# Fitting a minibinder to an Alteromonas lipoprotein

The surface covered by this binder was a patch of strands and loops with a short stretch of helix beside them. It offered aromatic rings for hydrophobic packing, along with histidines, acidic side chains and exposed backbone for polar contacts. It belongs to an ABC-type transport auxiliary lipoprotein component domain-containing protein from Alteromonas, and the sequence used may be one domain of that protein.

Target sequence: MNTFINNRNALVCKVIRARLIFAAFLGASLVGCASSGSALQYYLLHSTTSSFANEYETPPHRLLINKIILPDYLKQRGLVYQTSSTSLHIATDHLWAEPLDEGITKSLKASLRSQGVMLVTHNMNAKEANDYLTLQIDDFIATWQGDIILSGQYTVKHIDESQSATDFEYTLPLAVDGFPASIEVMREAIHALAENIASEVTKG

Starting design, a helical minibinder of 69 residues: IREPVRTFDDLRRALAERFGLSREEVEELMEAARAAGLTEDNLREFAMFVRMSGTPEEFLEFLREKAAQ

Predicted starting complex, target first:
């Protein structure tokens, strides 16, 4: 008498368990998909649309960049901005496509080219360098007040062994929201730095 | 980014304009933000995230992180 009822209950439990296992599997798959559901966005600091329409003077002023020193918060791939005077956010889904020091080098190279300065990065070219640049970045960030700040110090060592050190701080307004607009302003800050460096190395 | 976000209504406007959201969607995000600890004291942090981020999904992830703190 009870065998038929027990078999129906056992069958219903098996169906419910199968649906729960399927839902758990679907939920686990959705969790996996959710972890990959946010699209990563990659950014370049330098402009890929720059042209070489400006030719170097012959011979160009050759500037060797020895080293770019970054603060620790810039030594990772996430784009950063301030959230208060004392805090920042590092984006998890907005990443530099390359280490920021490489992006700074490429952007600086393009801007210096427009100023008649050839930026070189290899020892083969170092034998022909006129001057040597060391660049220390203290801050390069969108501030919570709506500016890009680029600050630090550069040191120029001349071939005659004389040296100079120049502190810099550029504050440029962000008129447009979003990382792409902030990157355009960061490029403008690098261009301002390049103009100063070029003026320093070509005046003398 | 130069316009300050000083009130919760300013944050609602930023959400609507930045993310292209309906009033109902904005209110859902505001409720989630309050549950994640939005107050007058930290309003600028939330506002700056909205202004810099490109998607509502990123904002929800930010809220999840804030709620875990």
């Amino acid at each position: 008498m009870n065998t038929f009822i027990n078999n129906r209950n056992a069958l219903v439990c098996k169906v419910i368990r199968a649906r729960l296992i399927f839902a758990a599997f679907l939920g686990a798959s959705l969790v996996g998909c959710a972890s990959s559901g946010s699209a990563l966005q990659y950014y370049l600091l330098h402009s890929t649309t720059s042209s070489f329409a400006n030719e170097y003077e012959t011979p160009p002023h050759r500037l060797l960049i020895n080293k770019i020193i970054l603060p620790d918060y810039l030594k990772q791939r996430g784009l950063v901005y301030q959230t208060s005077s004392t805090s920042l956010h590092i984006a998890t889904d907005h990443l530099w496509a390359e280490p920021l020091d490489e992006g700074i080098t490429k952007s600086l190279k393009a801007s210096l080219r427009s100023q008649g300065v050839m930026l070189v990065t290899h020892n083969m070219n170092a034998k022909e360098a006129n001057d040597y640049l060391t660049l220390q970045i203290d801050d390069f960030i969108a501030t919570w007040q709506g500016d890009i700040i680029l600050s630090g110090q550069y040191t120029v060592k001349h071939i005659d062994e004389s040296q100079s050190a120049t502190d810099f701080e550029y504050t440029l307004p962000l008129a447009v929201d979003g990382f792409p607009a902030s990157i355009e302003v960061m490029r403008e800050a690098i261009h301002a730095l390049a103009e100063n460096i070029a003026s320093e190395v070509t005046k003398g | 980014i130069r316009e300050p976000v000083r009130t919760f209504d300013d944050l609602r406007r930023a959400l609507a304009e930045r993310f292209g959201l309906s009033r109902e969607e904005v209110e859902e995000l505001m409720e989630a933000a309050r549950a994640a600890g939005l107050t007058e004291d930290n309003l600028r942090e939330f506002a700056m995230f909205v202004r810099m981020s490109g998607t509502p999904e990123e904002f929800l992830e930010f809220l999840r992180e804030k709620a875990a703190q």

Every structure and effect on binding here came from computation, not experiment. Each mutant was built from and compared with the baseline, meaning the best design up to that point. All mutations were in the binder, and target residues are labelled as such.

At the start, binder helix 3 lay across the patch. R44 and M48 met target W144, M48 and M52 shared target Y81, E45 rested on target T83, and F49 lay against target H89. The binder's N-terminus, R18 and R51 gathered around target D177, while E58 on helix 4 hydrogen-bonded to target H94.

## The N-terminal region and helix 3

The first mutant combined I1M with M48F and was predicted to diminish binding. I1 had rested against target G146 and made a backbone hydrogen bond to target D177, while M48 had contacted target Y81 and W144. The mutant could not be placed reliably, so its new contacts were unknown. A rigid ring may have fitted less easily than flexible methionine, but the pair alone could not establish that.

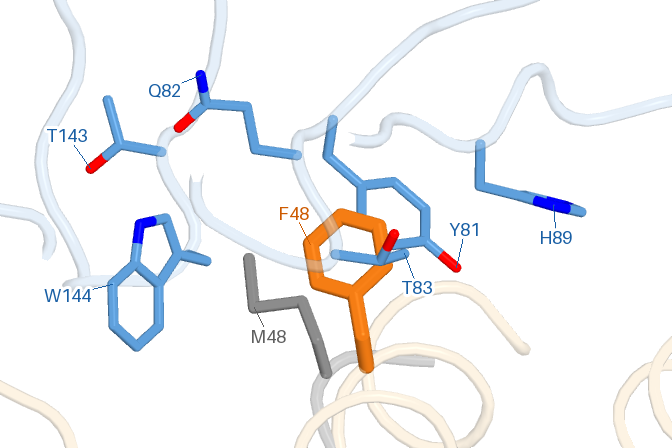
M48F overlaid on the earlier pose near target Y81, T83 and W144, with the old side chain gray, the new one orange and target residues blue. Each close-up shows one of several predicted models, with close polar atoms joined by dashes; some don't hold up in repeat predictions, and the text doesn't count them.

I1M alone was predicted to leave binding about the same. M1 kept no stable contact with the target, but the binder shifted, bringing R2 against target D177 and M48 against target T83. Those gains may have offset the loss. The result also pointed to M48F as the likelier problem in the preceding pair. The baseline kept I1.

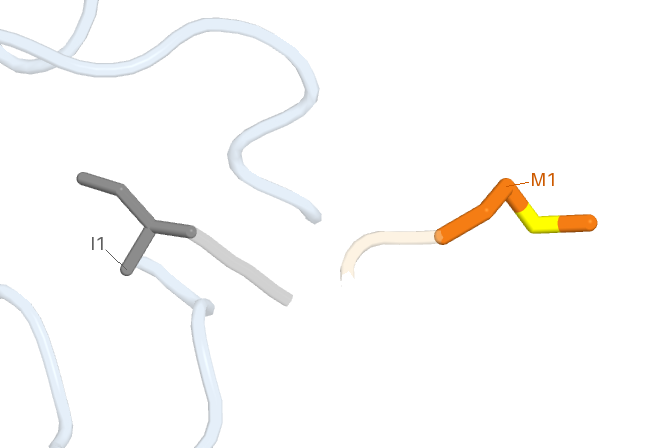
I1M, with the old binder overlaid on the new pose and no target residue near enough to draw.

Predicted binding diminished when R18A was paired with R51P. R18 on helix 1 and R51 on helix 3 had both leaned on target D177, and the backbone of R51 had hydrogen-bonded to that of target G178. No trustworthy pose emerged. Removing positive charge beside an aspartate could have hurt, as could putting proline, which lacks an amide hydrogen, into a helix.

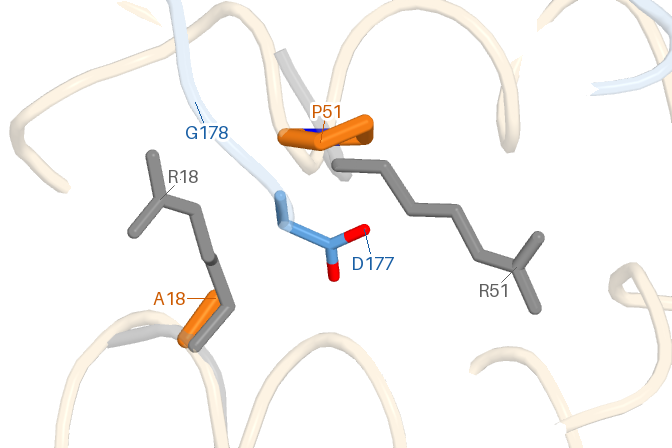
R51P and R18A superimposed on the earlier pose, with target D177 and G178.

I1L with R18T was also predicted to diminish binding. Both original residues had contacted target D177, and I1 had touched target G146 too, but the mutant's placement was too uncertain to say what survived. Because position 1 had tolerated methionine, suspicion fell more on R18T, which replaced a long cationic side chain with a short one poorly suited to helices. Neither mutation was tested alone.

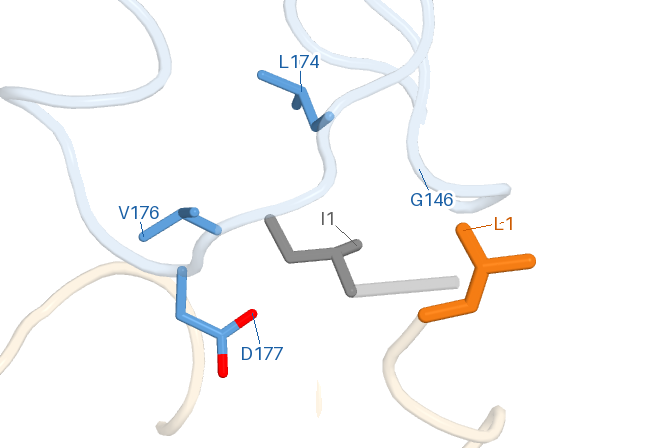
I1L on the earlier pose, beside target G146, L174, V176 and D177.

Together, F49H and M52Q diminished computed binding. These helix 3 positions had supplied hydrophobic packing, F49 against target H89 and M52 against target Y81 and F179. Both replacements were more polar, which plausibly made them costlier to bury, although there was no dependable model of the complex to inspect.

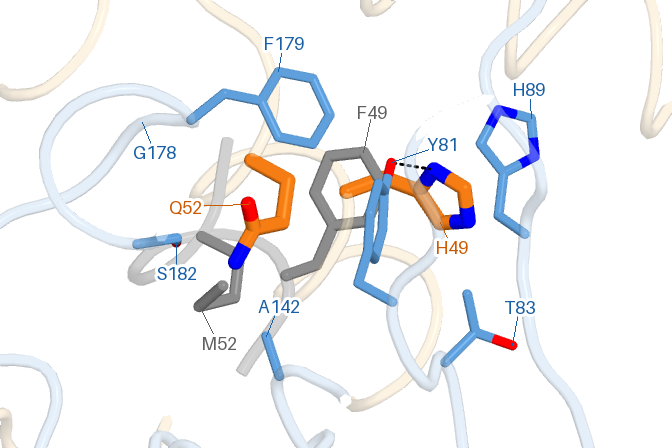
M52Q and F49H among target Y81, T83, H89 and F179.

M52Q by itself was enough to diminish predicted binding. Again the binder had no well-defined placement. Glutamine is about as long as methionine, but its amide needs hydrogen-bond partners, so the likely lesson was that the rings of target Y81 and F179 preferred a nonpolar neighbor. Whether F49H had added any harm remained open.

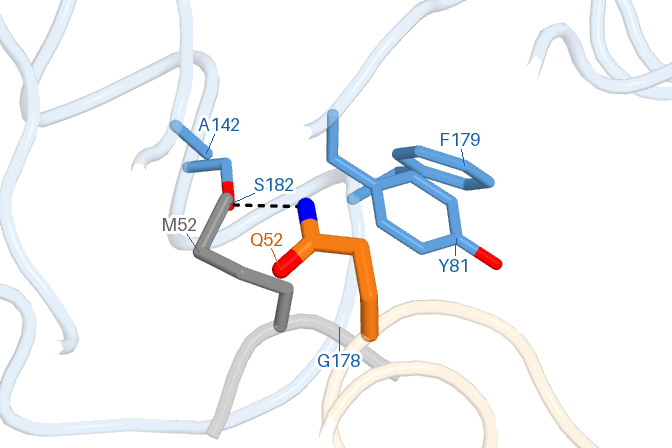
M52Q with target Y81, A142, G178, F179 and S182.

The next mutant carried F49I and R51W, and it was predicted to diminish binding. It altered both the ring against target H89 and the arginine beside target D177, and it gave no reliable pose. Tryptophan could in principle have kept the backbone bond to target G178, but a bulky neutral ring seemed a poor substitute next to an aspartate. The two effects could not be separated, and the starting design remained the baseline.

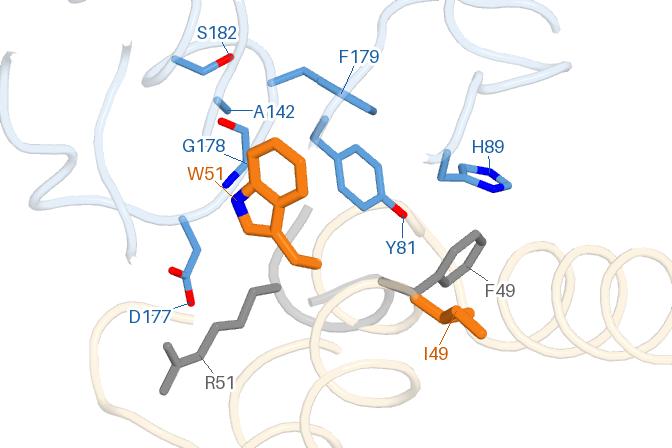
R51W and F49I overlaid on the earlier pose, near target Y81, H89, D177 and G178.

## Helix 4 at the rim

E65L made no appreciable difference to predicted binding. E65 had only grazed target H89, and leucine made no lasting contact at all. The extra hydrophobic surface apparently had nothing to cover, and the mutation was not kept.

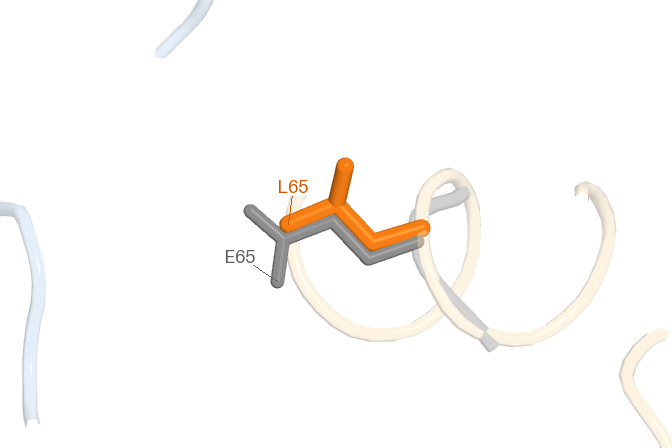
E65L, with the old binder superimposed on the new pose and no target residue within drawing range.

F62Y was predicted to boost binding. Phenylalanine at this helix 4 position had made no consistent contact, whereas tyrosine settled against target H89. The added hydroxyl lengthens the side chain and gives it a polar tip, which may have suited a partly exposed histidine, though the modelled contact was packing and no hydrogen bond was seen. The F62Y mutant became the baseline.

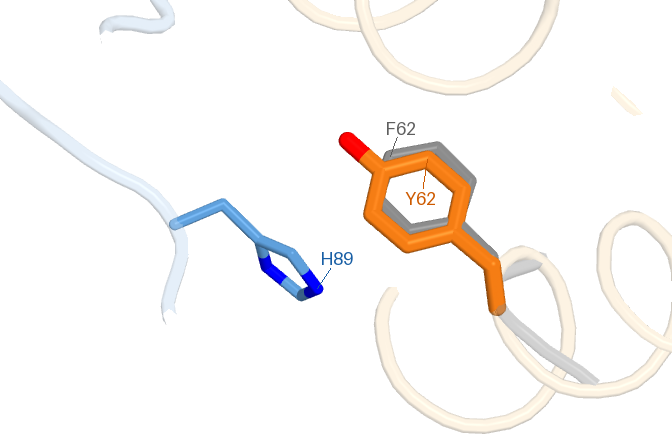
F62Y beside target H89, with the old binder overlaid on the new pose.

On that background, R64I sharply diminished predicted binding. R64 had not engaged the target. In the mutant the pose moved, and I64 brushed target A24 and F25, in a hydrophobic stretch outside the main patch. Lost contacts at position 64 could not explain so large a drop. The arginine may have mattered to the binder's own surface or fold, and it stayed.

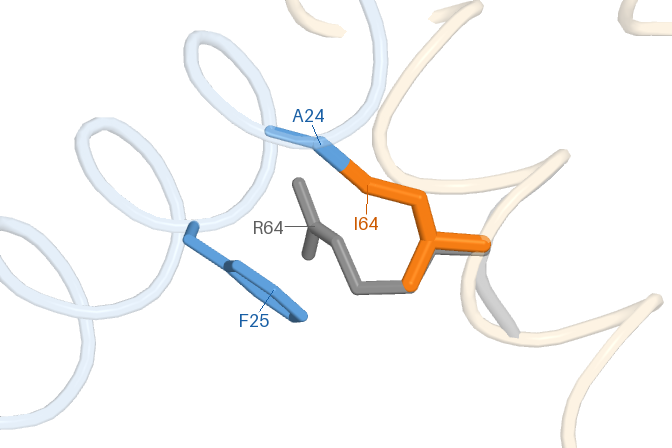
R64I near target A24 and F25, with the old binder placed on the new pose.

## Helix 3 and the loop that follows it

A14L and G54M, introduced together, were predicted to boost binding. Neither original residue had held a steady contact. L14 on helix 1 only skimmed target D177, but M54, in the loop after helix 3, nestled against target H94, G178, F179 and P180. A flexible hydrophobic side chain now covered surface that glycine could not reach.

The binder also shifted. I1 lost its contacts with target G146 and D177, while R2 lay against target L174, hydrogen-bonded to its backbone and formed a salt bridge with target D177. M54 looked like an important contributor, but neither mutation was isolated, and both passed into the new baseline alongside F62Y.

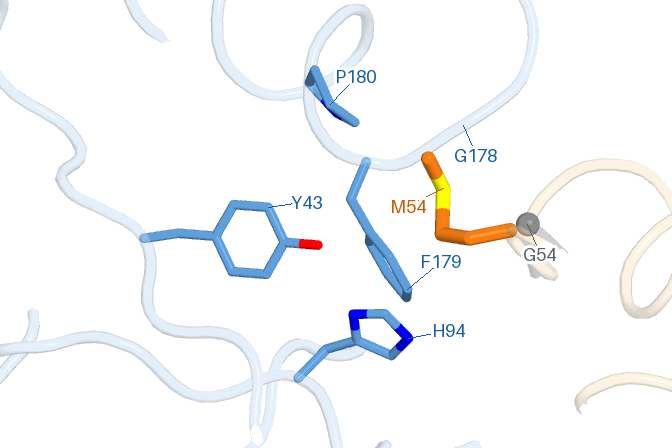
G54M with target Y43, H94, G178, F179 and P180.

With E45A, predicted binding was greatly diminished. E45 on helix 3 had rested on target T83, and the alanine mutant could not be positioned with confidence. Alanine may simply have been too short to reach, but that modest contact hardly accounted for the size of the loss. The baseline retained glutamate.

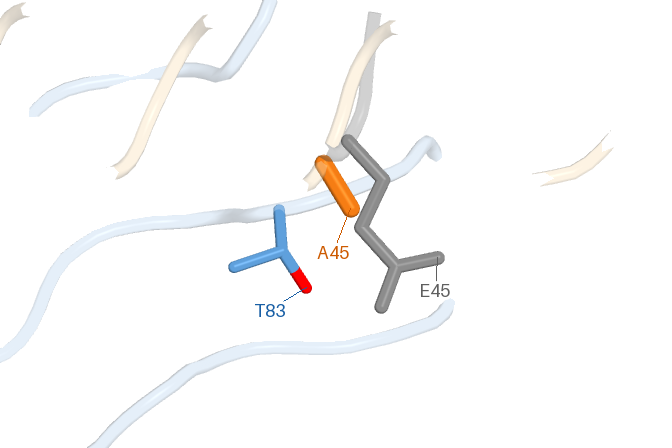
E45A superimposed on the earlier pose, next to target T83.

F49V boosted computed binding. In the baseline, F49 had pressed against target Y81, T83 and H89, while valine only lightly touched target Y81 and T83. Less contact thus went with a better result, which the contacts alone did not explain. Perhaps the large ring crowded the area where Y62 also met target H89. The earlier histidine and isoleucine mutants did not contradict this, since each had a second mutation and lacked Y62. V49 was carried forward.

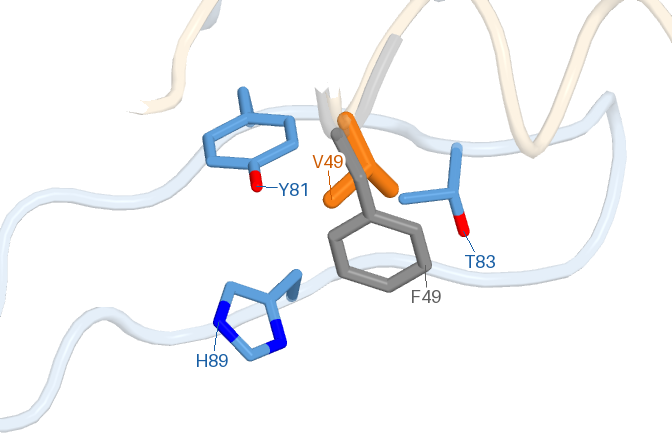
F49V facing target Y81, T83 and H89.

Combining M52F with E61F left predicted binding essentially unchanged. F52 kept the contacts with target Y81 and F179 and extended to target A142, G178 and S182, while M48 lost its contact with target A142. On helix 4, E61F removed a negative charge near target D93 without establishing a new contact. Position 52 seemed able to accept another hydrophobic residue, although opposing effects could have cancelled. Neither mutation was adopted.

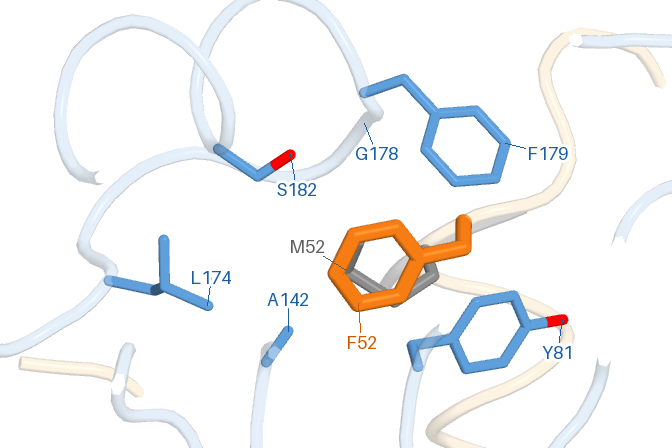
M52F surrounded by target Y81, A142, L174, G178, F179 and S182.

The M48F and M54E mutant was predicted to diminish binding. F48 preserved methionine's contacts with target Y81, A142, T143 and W144 and added target L174. E54 hydrogen-bonded to target Q41 but gave up the packing on target H94, G178, F179 and P180. Elsewhere, E45 gained contact with target S84 and W144, and M52 with target G178.

Those additions were not enough, and the pair was dropped. Putting a charge in place of a well-packed methionine was a plausible cause, but M48F had now appeared in two unfavorable pairs and could have shared the blame.

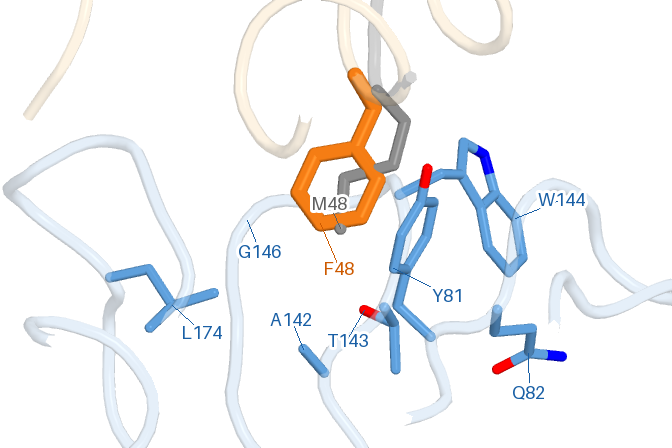
M48F among target Y81, A142, T143, W144 and L174.

## The edges by target W144, H94 and L174

R44E had little effect on predicted binding. The pose shifted, yet glutamate lay against target W144 as arginine had. Tolerance of a charge reversal suggested that this helix 3 contact relied on the aliphatic part of the side chain more than on its charged tip. The baseline kept R44.

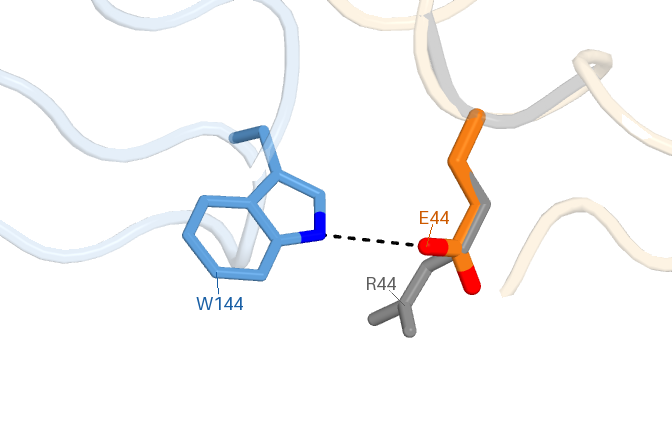
R44E against target W144, with the old binder overlaid on the new pose.

R44P together with E58I was predicted to diminish binding severely. In a shifted pose, P44 still touched target W144 and I58 still touched target H94, but the hydrogen bond from E58 to that histidine was gone. Isoleucine has no polar group to replace it, and proline may also have disturbed helix 3. Either could have contributed, and neither was kept.

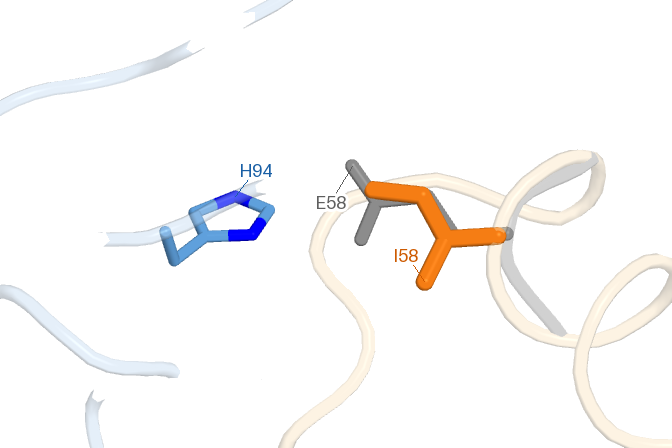
E58I next to target H94, with the old binder superimposed on the new pose.

Pairing R2L with E58K strongly diminished modelled binding. L2 lay along target L174, A175 and V176 and made a backbone-to-backbone hydrogen bond with target L174, but the salt bridge to target D177 disappeared. K58 exchanged the contacts with target H94 for a salt bridge with target D93. As the binder moved, E45 reached target S84 and E61 no longer sat near the like charge of target D93.

Several of these changes looked attractive, yet they apparently could not replace what R2, E58 or both had provided. The baseline stood.

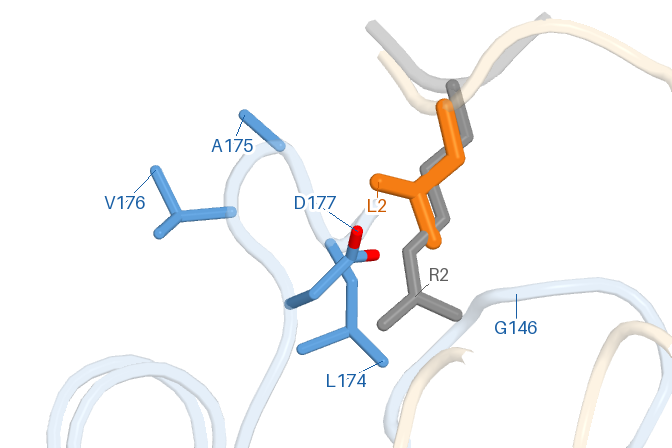
R2L beside target L174, A175, V176 and D177, with the old binder placed on the new pose.

## The interface as a whole

The best design in the series carried A14L, F49V, G54M and F62Y. It was predicted to bind far better than the starting design, and its interface was modelled with confidence.

Its sequence: IREPVRTFDDLRRLLAERFGLSREEVEELMEAARAAGLTEDNLREFAMVVRMSMTPEEFLEYLREKAAQ

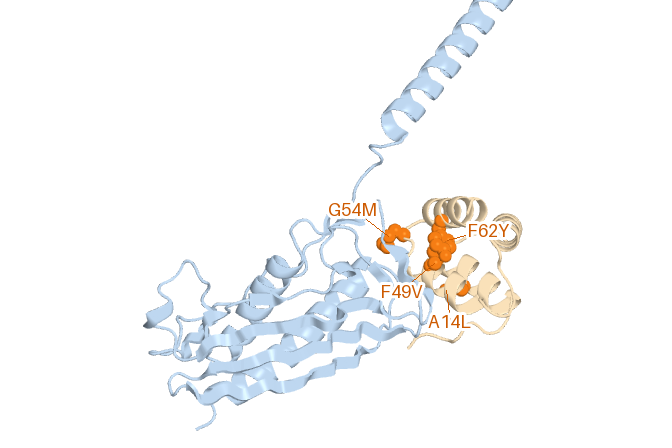
The whole final complex, with the target pale blue, the binder pale orange and side chains that differ from the start shown as orange spheres.

The predictions favored a hydrophobic center over the target's aromatic residues: M48 against target Y81 and W144, M52 against target Y81 and F179, and M54 reaching target H94, F179 and P180. Methionine was the best-supported choice at all three, although phenylalanine at 52 was tolerated in a pair. Beside this center, they preferred a small valine to phenylalanine at 49, and tyrosine to phenylalanine at 62, against target H89. L14 came along with M54, so its own value was unknown.

Around the center, they favored keeping long, charged side chains. R2, R18 and R51 clustered at target D177, with R2 also bonding to the backbone of target L174 and the backbone of R51 to that of target G178. E45 rested on target T83, and E58 hydrogen-bonded to target H94. Only E45 among these was tested alone, so the case for the others rested on paired mutations. Positions 1, 44 and 65 were more forgiving, accepting methionine, glutamate and leucine respectively.

The clearest things to avoid, according to the predictions, were glutamine at 52, alanine at 45 and isoleucine at 64, even though R64 made no steady target contact. Paired mutants also argued against proline in helix 3, phenylalanine at 48, a negative charge at 54, and trading the polar contacts at target D177 and H94 for hydrophobic packing or a different salt bridge.